Interviewer: The target is the bacterial biofilm development protein YmgB/AriR.

Target sequence: MTAYYETNPDSHFYAYMQDKSVEQSLSTDEKTERKMEAINTLAIWGLENMEFTPDEQNYLIYAFINDLDSDVVLNKLLENRESQ

Starting binder: SVRRRLYKKVNRPQAEAARELRIVKDALEEGVEEAARRKGLSEEETRRLYLKVDLALLRARLPIIFAFKALYKVVRAIGRALGEPPVYLGEEN

Predicted starting complex, target first:
């Protein structure tokens, strides 16, 4: 099993994934379904040669589960890559 | 970062930013190595060009990823109405 949603304390995204103001109150079933939707989306995009690091994948899964705005997610991904 | 100018022609950071955007556009069309060679870029400048191209692709493609995620949610809603379980790509444990 890959750790697409696992929180990494050393990740650039760790603080963003601790922001309770954007977290949705979801049942276990809803979280599981949204997690699987995110995993399927990322797997499909592997066929497009767009590579995401494990930390980026975890943030994307978090973003999909919590329905974050794509512009917010884009900005955070750009910040991470510019810092590398 | 790139700063957009609105009313002034400049040969300062704004002109440099505009030049960088043209180089990135060229690199997207012909490849980073060819664009770097043609422009005589240093090793460091070439490495930064790879990063700039990567950022440009992310900007172009991330909205598509979110649109595809939205489409998948619709497909799953239909599947739930029909009693179908989710399909997991790359499944198996």
């Amino acid at each position: 099993m890959t750790a697409y949603y696992e929180t990494n304390p050393d990740s650039h995204f760790y603080a963003y994934m601790q922001d309770k103001s954007v977290e949705q109150s979801l049942s276990t079933d809803e979280k599981t379904e949204r997690k699987m939707e995110a995993i399927n989306t990322l797997a499909i995009w592997g066929l497009e040669n767009m590579e995401f690091t494990p930390d980026e994948q975890n943030y994307l899964i978090y973003a999909f589960i919590n329905d974050l705005d794509s512009d917010v997610v884009l900005n955070k991904l750009l910040e991470n890559r510019e810092s590398q | 970062s790139v700063r957009r100018r609105l009313y002034k022609k400049v040969n300062r950071p704004q002109a440099e930013a505009a030049r960088e955007l043209r180089i990135v556009k060229d690199a997207l069309e012909e490849g980073v190595e060819e664009a770097a060679r043609r422009k005589g870029l240093s090793e460091e400048e070439t490495r930064r060009l790879y990063l700039k191209v990567d950022l440009a692709l992310l900007r172009a493609r991330l909205p598509i990823i979110f649109a595809f995620k939205a489409l998948y949610k619709v497909v799953r809603a239909i599947g739930r109405a029909l009693g179908e379980p989710p399909v997991y790509l790359g499944e198996e444990n």

All structures and binding effects here are computed, not measured.

The first mutant is L58M. What does the binder's L58 touch?

Designer: It nestles among the target's M50, F52, L74, L77, L78 and R81. With methionine, the design is predicted to bind much worse, and no reliable bound structure emerges. Both residues are greasy, so leucine's branched shape may be what matters.

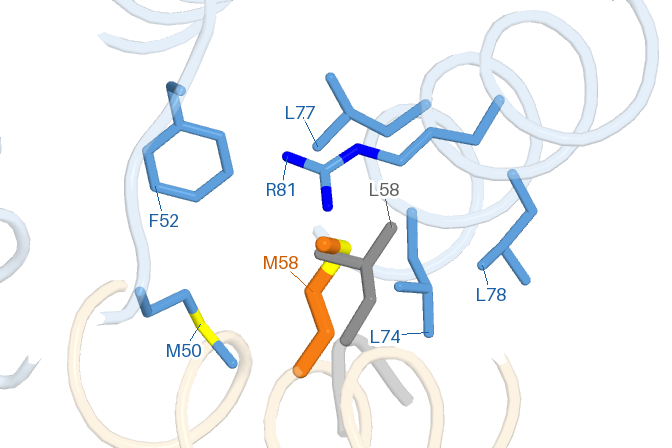
L58M beside target M50, F52, L74, L77, L78 and R81, with the old side chain gray, the new one orange and target residues blue. The close-ups each come from a single predicted structure, whose polar contacts are dashed; the text goes by what most predictions agree on, which may be fewer bonds.

Interviewer: What about L62W?

Designer: L62 rests on target V73, L74 and L77. Predicted binding is about the same. Tryptophan keeps those partners and hydrogen-bonds to target S70, but binder F66 loses target V73, perhaps cancelling the gain. The starting design remains the baseline.

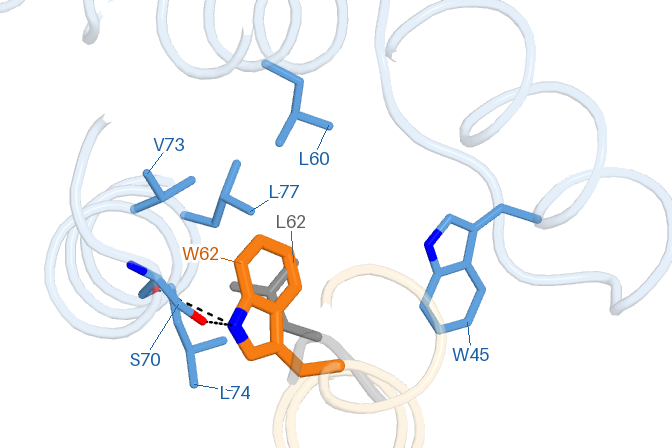
L62W with target S70, V73, L74 and L77.

Interviewer: Next is R59Y, where the arginine leans on target L78.

Designer: This mutant is expected to be a far weaker binder. Its placement becomes uncertain, and that contact alone doesn't explain why.

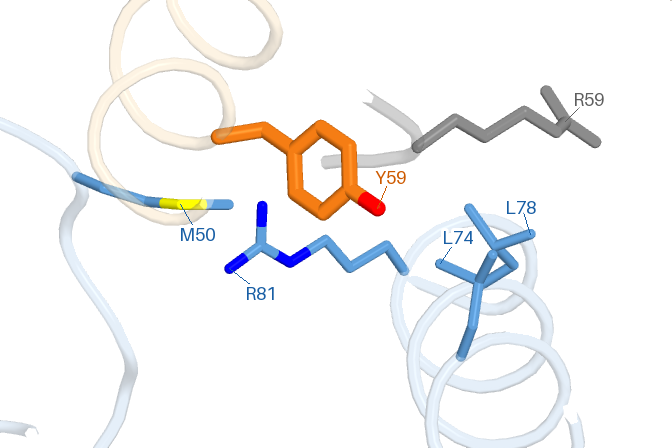
R59Y overlaid on the baseline pose, near target L74 and L78.

Interviewer: And L58A, back in the hydrophobic patch around target F52?

Designer: It is predicted to bind much more weakly, with no dependable pose. Alanine is probably too short to fill leucine's space.

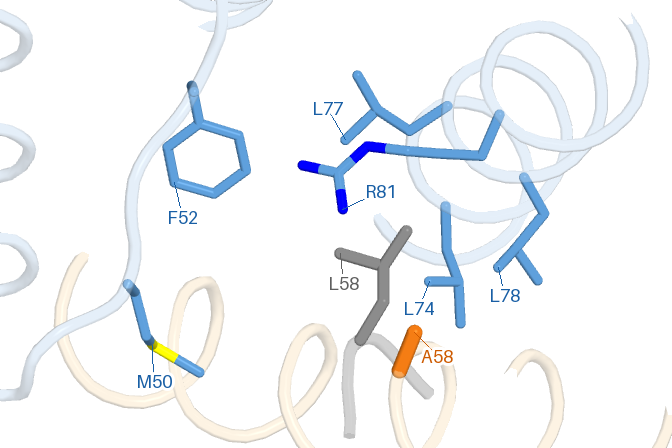
L58A among target M50, F52, L74, L77 and L78.

Interviewer: How does V74A+Y88F fare?

Designer: Binder V74 has no consistent partner, while Y88, in a loop, touches target M36. The pair is predicted to bind better and becomes the baseline. Neither new residue holds a steady contact, so the cause is unclear, and neither swap can take the credit alone.

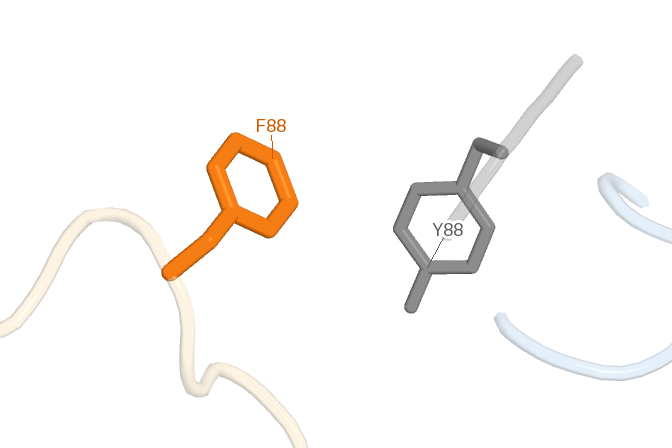
Y88F, with the old binder overlaid on the new pose and no target residue close enough to draw.

Interviewer: On that baseline, what does L62I do?

Designer: The leucine lies against target V73, L74 and L77. With isoleucine, the design is expected to be a stronger binder, and the swap carries forward. The side chain trades V73 for target F52, so branching nearer the backbone may suit this hydrophobic surface.

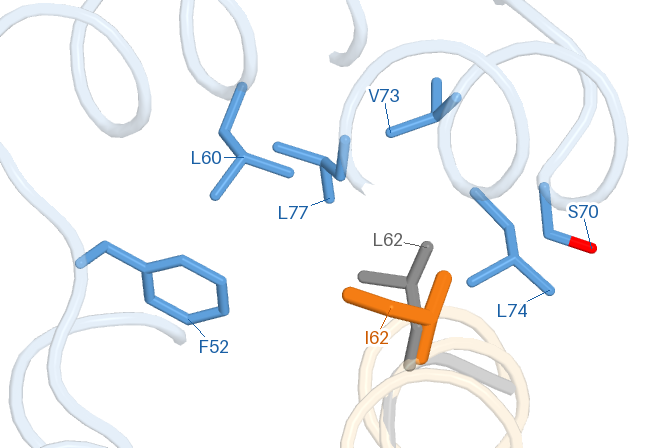
L62I with target F52, V73, L74 and L77.

Interviewer: Then L58W?

Designer: In this baseline, L58 contacts target F52, L77, L78 and R81. Tryptophan is predicted to bind far worse, leaving no trustworthy arrangement. Its double ring is probably too bulky for the site.

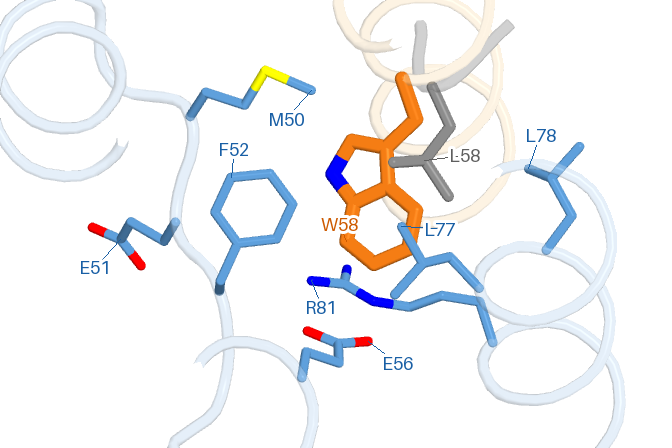
L58W near target F52, L77, L78 and R81.

Interviewer: What about R59M, with the arginine now touching target L74 and L78?

Designer: A much weaker binder is expected, again without a settled pose. Methionine might seem a natural partner for leucines, but like tyrosine it removes the positive charge. That charge or arginine's reach may matter, though the contacts don't show how.

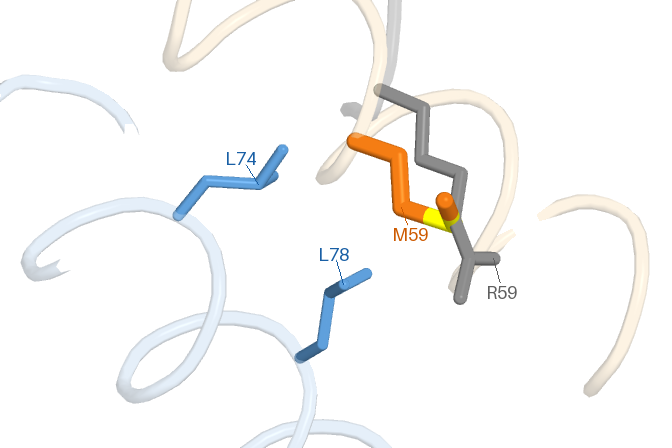
R59M overlaid on the baseline pose, beside target L74 and L78.

Interviewer: Take F66L+K73R.

Designer: Binder F66 covers target F64, S70 and V73. K73 forms a salt bridge with target D67, touches E37 and sits near the like-charged R34. Together the swaps are predicted to bind much more weakly. There is no credible pose to inspect, and either could be responsible.

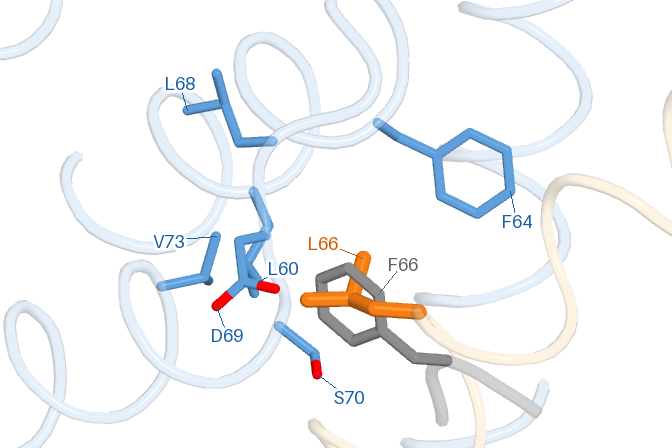
F66L near target F64, S70 and V73.

Interviewer: And R61M?

Designer: R61 began against target W45 and M50 but has no steady contact in this baseline. The mutant is predicted to bind far more tightly and becomes the new baseline. Methionine settles against target W45, M50 and F52, which plausibly prefer an uncharged, greasy neighbor.

The binder also shifts. On its first helix, R3 gains a salt bridge to target E33, and Y7 touches and hydrogen-bonds to target E37. Binder R76 gives up its bridge to E33, while K73 moves clear of target R34.

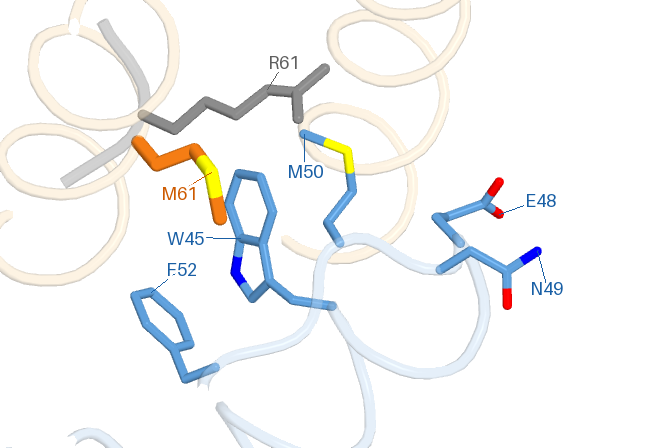
R61M with target W45, M50 and F52.

Interviewer: What happens with F66Q?

Designer: The ring now lies over target S70 and V73. Glutamine is expected to make a far weaker binder, and the docking becomes unreliable. A polar amide is probably a poor substitute for that broad nonpolar face.

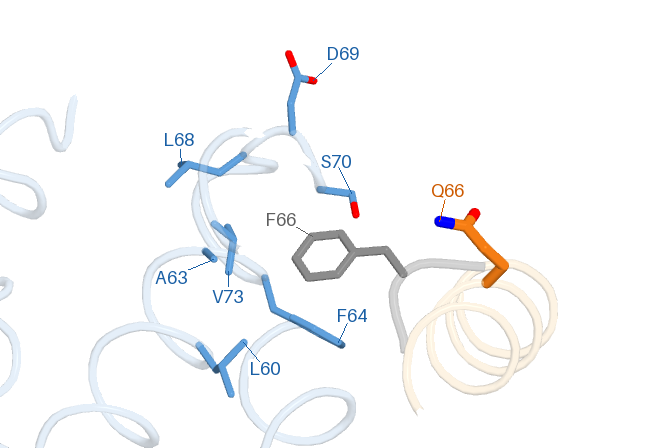
F66Q overlaid on the baseline pose, near target F64, S70 and V73.

Interviewer: How about L58E?

Designer: The leucine still meets target F52, L77, L78 and R81. The mutant is predicted to bind much worse, with no convincing pose. Glutamate could in principle pair with R81, but burying a charge among the other residues likely costs more.

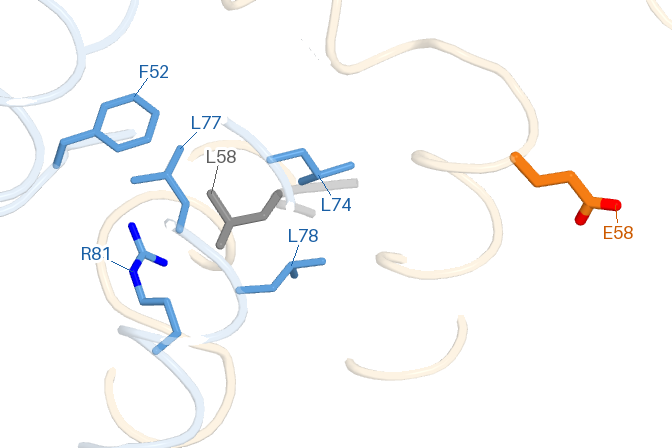
L58E overlaid on the baseline pose, among target F52, L77, L78 and R81.

Interviewer: And N11E+L58N?

Designer: Binder N11 hydrogen-bonds to target N40 and touches I44, while L58 occupies its usual patch. This pair is predicted to bind far more weakly and yields no well-defined complex. Losing the leucine could be enough, judging by the other swaps there, so N11E's effect is unknown.

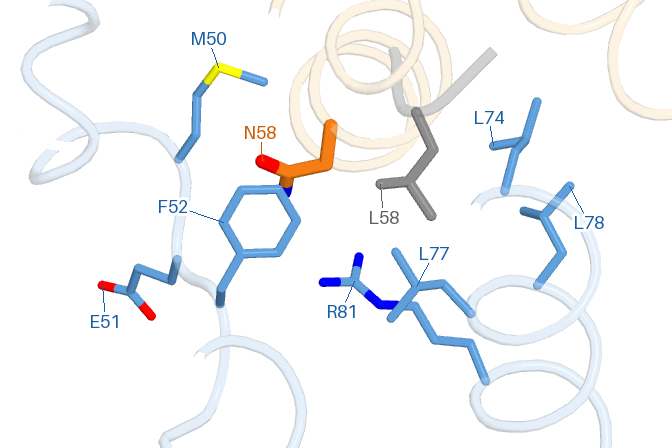
L58N near target F52, L77, L78 and R81.

Interviewer: What does L58Y do against that same F52, L77, L78 and R81 surface?

Designer: It is expected to be a much weaker binder. Tyrosine touches target F52, E56, L77 and R81 and hydrogen-bonds to E56 and R81, but loses L78. Despite some new contacts elsewhere, the salt bridges from binder D54 to target R81 and binder R3 to target E33 disappear. The added hydrogen bonds apparently cannot replace leucine's fit.

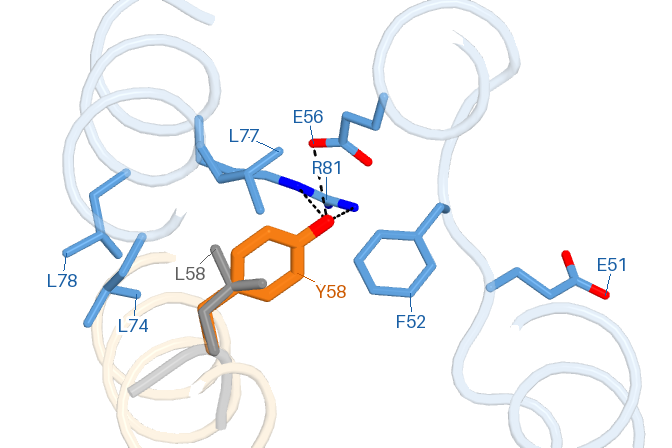
L58Y with target F52, E56, L77, L78 and R81.

Interviewer: Next, Y7D+P86N.

Designer: Binder Y7 has its hydrogen bond and packing with target E37, and P86 rests on target D29 and E33. The prediction is that this mutant binds far worse. Neither replacement keeps a steady partner, the binder moves, and its R3 and N11 lose their contacts. Aspartate may be repelled by this acidic stretch, and losing proline may loosen the loop, but the effects can't be separated.

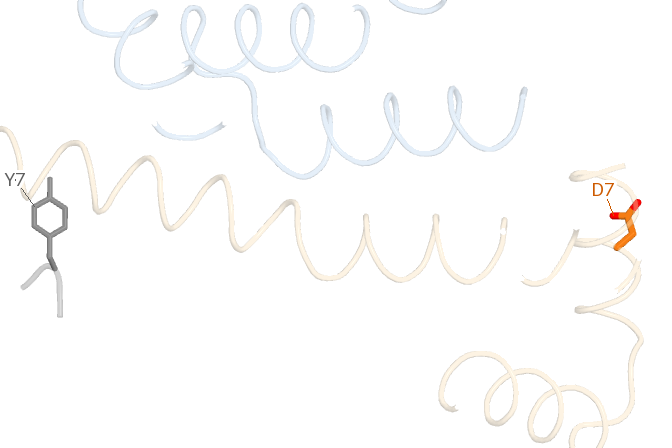
Y7D, with the old binder overlaid on the new pose and no target residue within drawing range.

Interviewer: What about F88L?

Designer: In the current baseline, F88 lies along target D29, T32 and E33. Leucine is predicted to bind much more weakly. It finds no lasting contact, and as the pose shifts, binder R3 and Y7 let go of target E33 and E37. The flat ring may help seat this end of the binder.

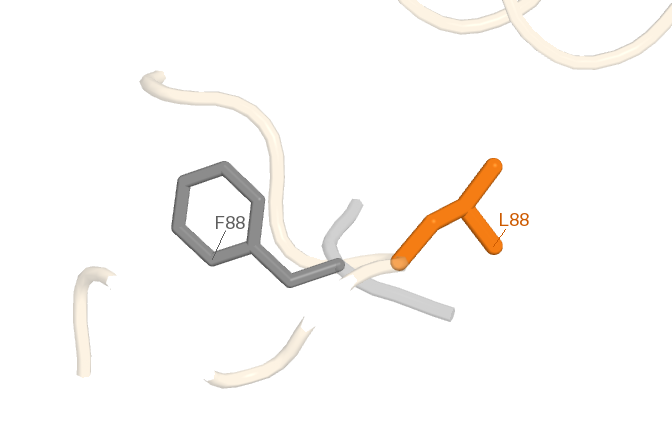
F88L, with the old binder overlaid on the new pose and no target residue near enough to show.

Interviewer: And K73R alone, where the lysine pairs with target D67?

Designer: Expect a far weaker binder. Arginine keeps D67, adds a salt bridge to target E37 and hydrogen-bonds to the backbone of target F64, but it also presses against the positive R34. The binder shifts, and its R3 and Y7 lose E33 and E37. Charge repulsion and competition for E37 may outweigh the additions.

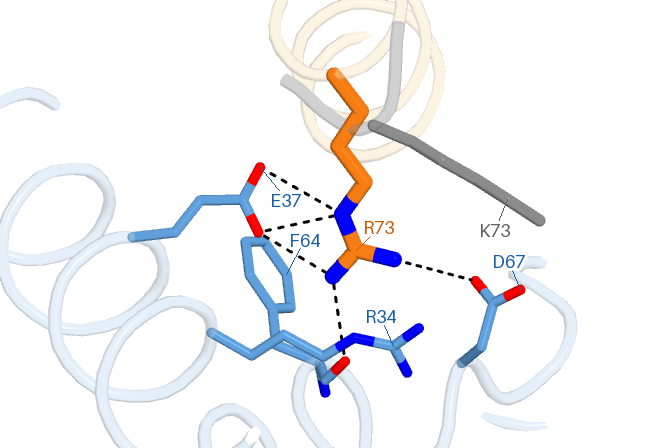
K73R with target R34, E37, F64 and D67.

Interviewer: Which design comes out best overall?

Designer: The one carrying R61M+L62I+V74A+Y88F. It is predicted to bind far better than the starting design, with a confidently modelled interface.

Final sequence: SVRRRLYKKVNRPQAEAARELRIVKDALEEGVEEAARRKGLSEEETRRLYLKVDLALLRAMIPIIFAFKALYKAVRAIGRALGEPPVFLGEEN

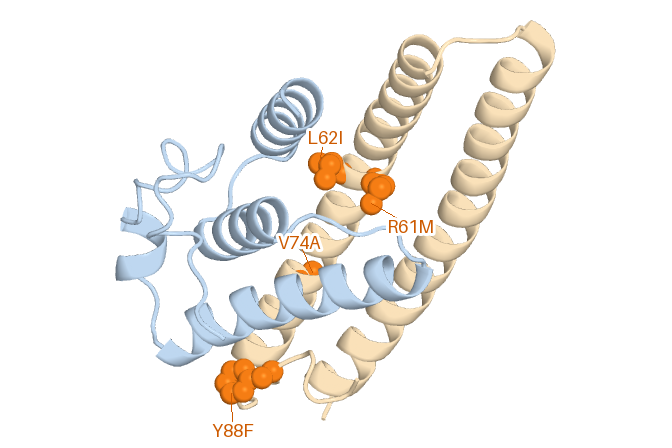
The final complex, with the target pale blue, the binder pale orange and side chains that differ from the start as orange spheres.

Interviewer: So what does this target want from a binder?

Designer: The predictions favor closely fitted hydrophobic side chains against the target's W45, M50, F52, L74, L77 and L78. On the binder, that means leucine at 58, methionine at 61 and isoleucine at 62, with phenylalanine at 66 covering target S70 and V73. Position 58 looks strict, since smaller, larger, charged and even similarly sized replacements all fare badly, whereas 62 tolerates tryptophan.

Around that core, they favor keeping arginine at 59, lysine at 73 for target D67, and an aromatic ring at 88. In the best model, binder R3 and Y7 also engage the target's acidic E33 and E37, and binder D54 pairs with target R81.

They argue against polar residues at 58 or 66, and against crowding target R34 with positive charge. Extra hydrogen bonds or salt bridges bring no predicted gain here when they come at the expense of existing contacts.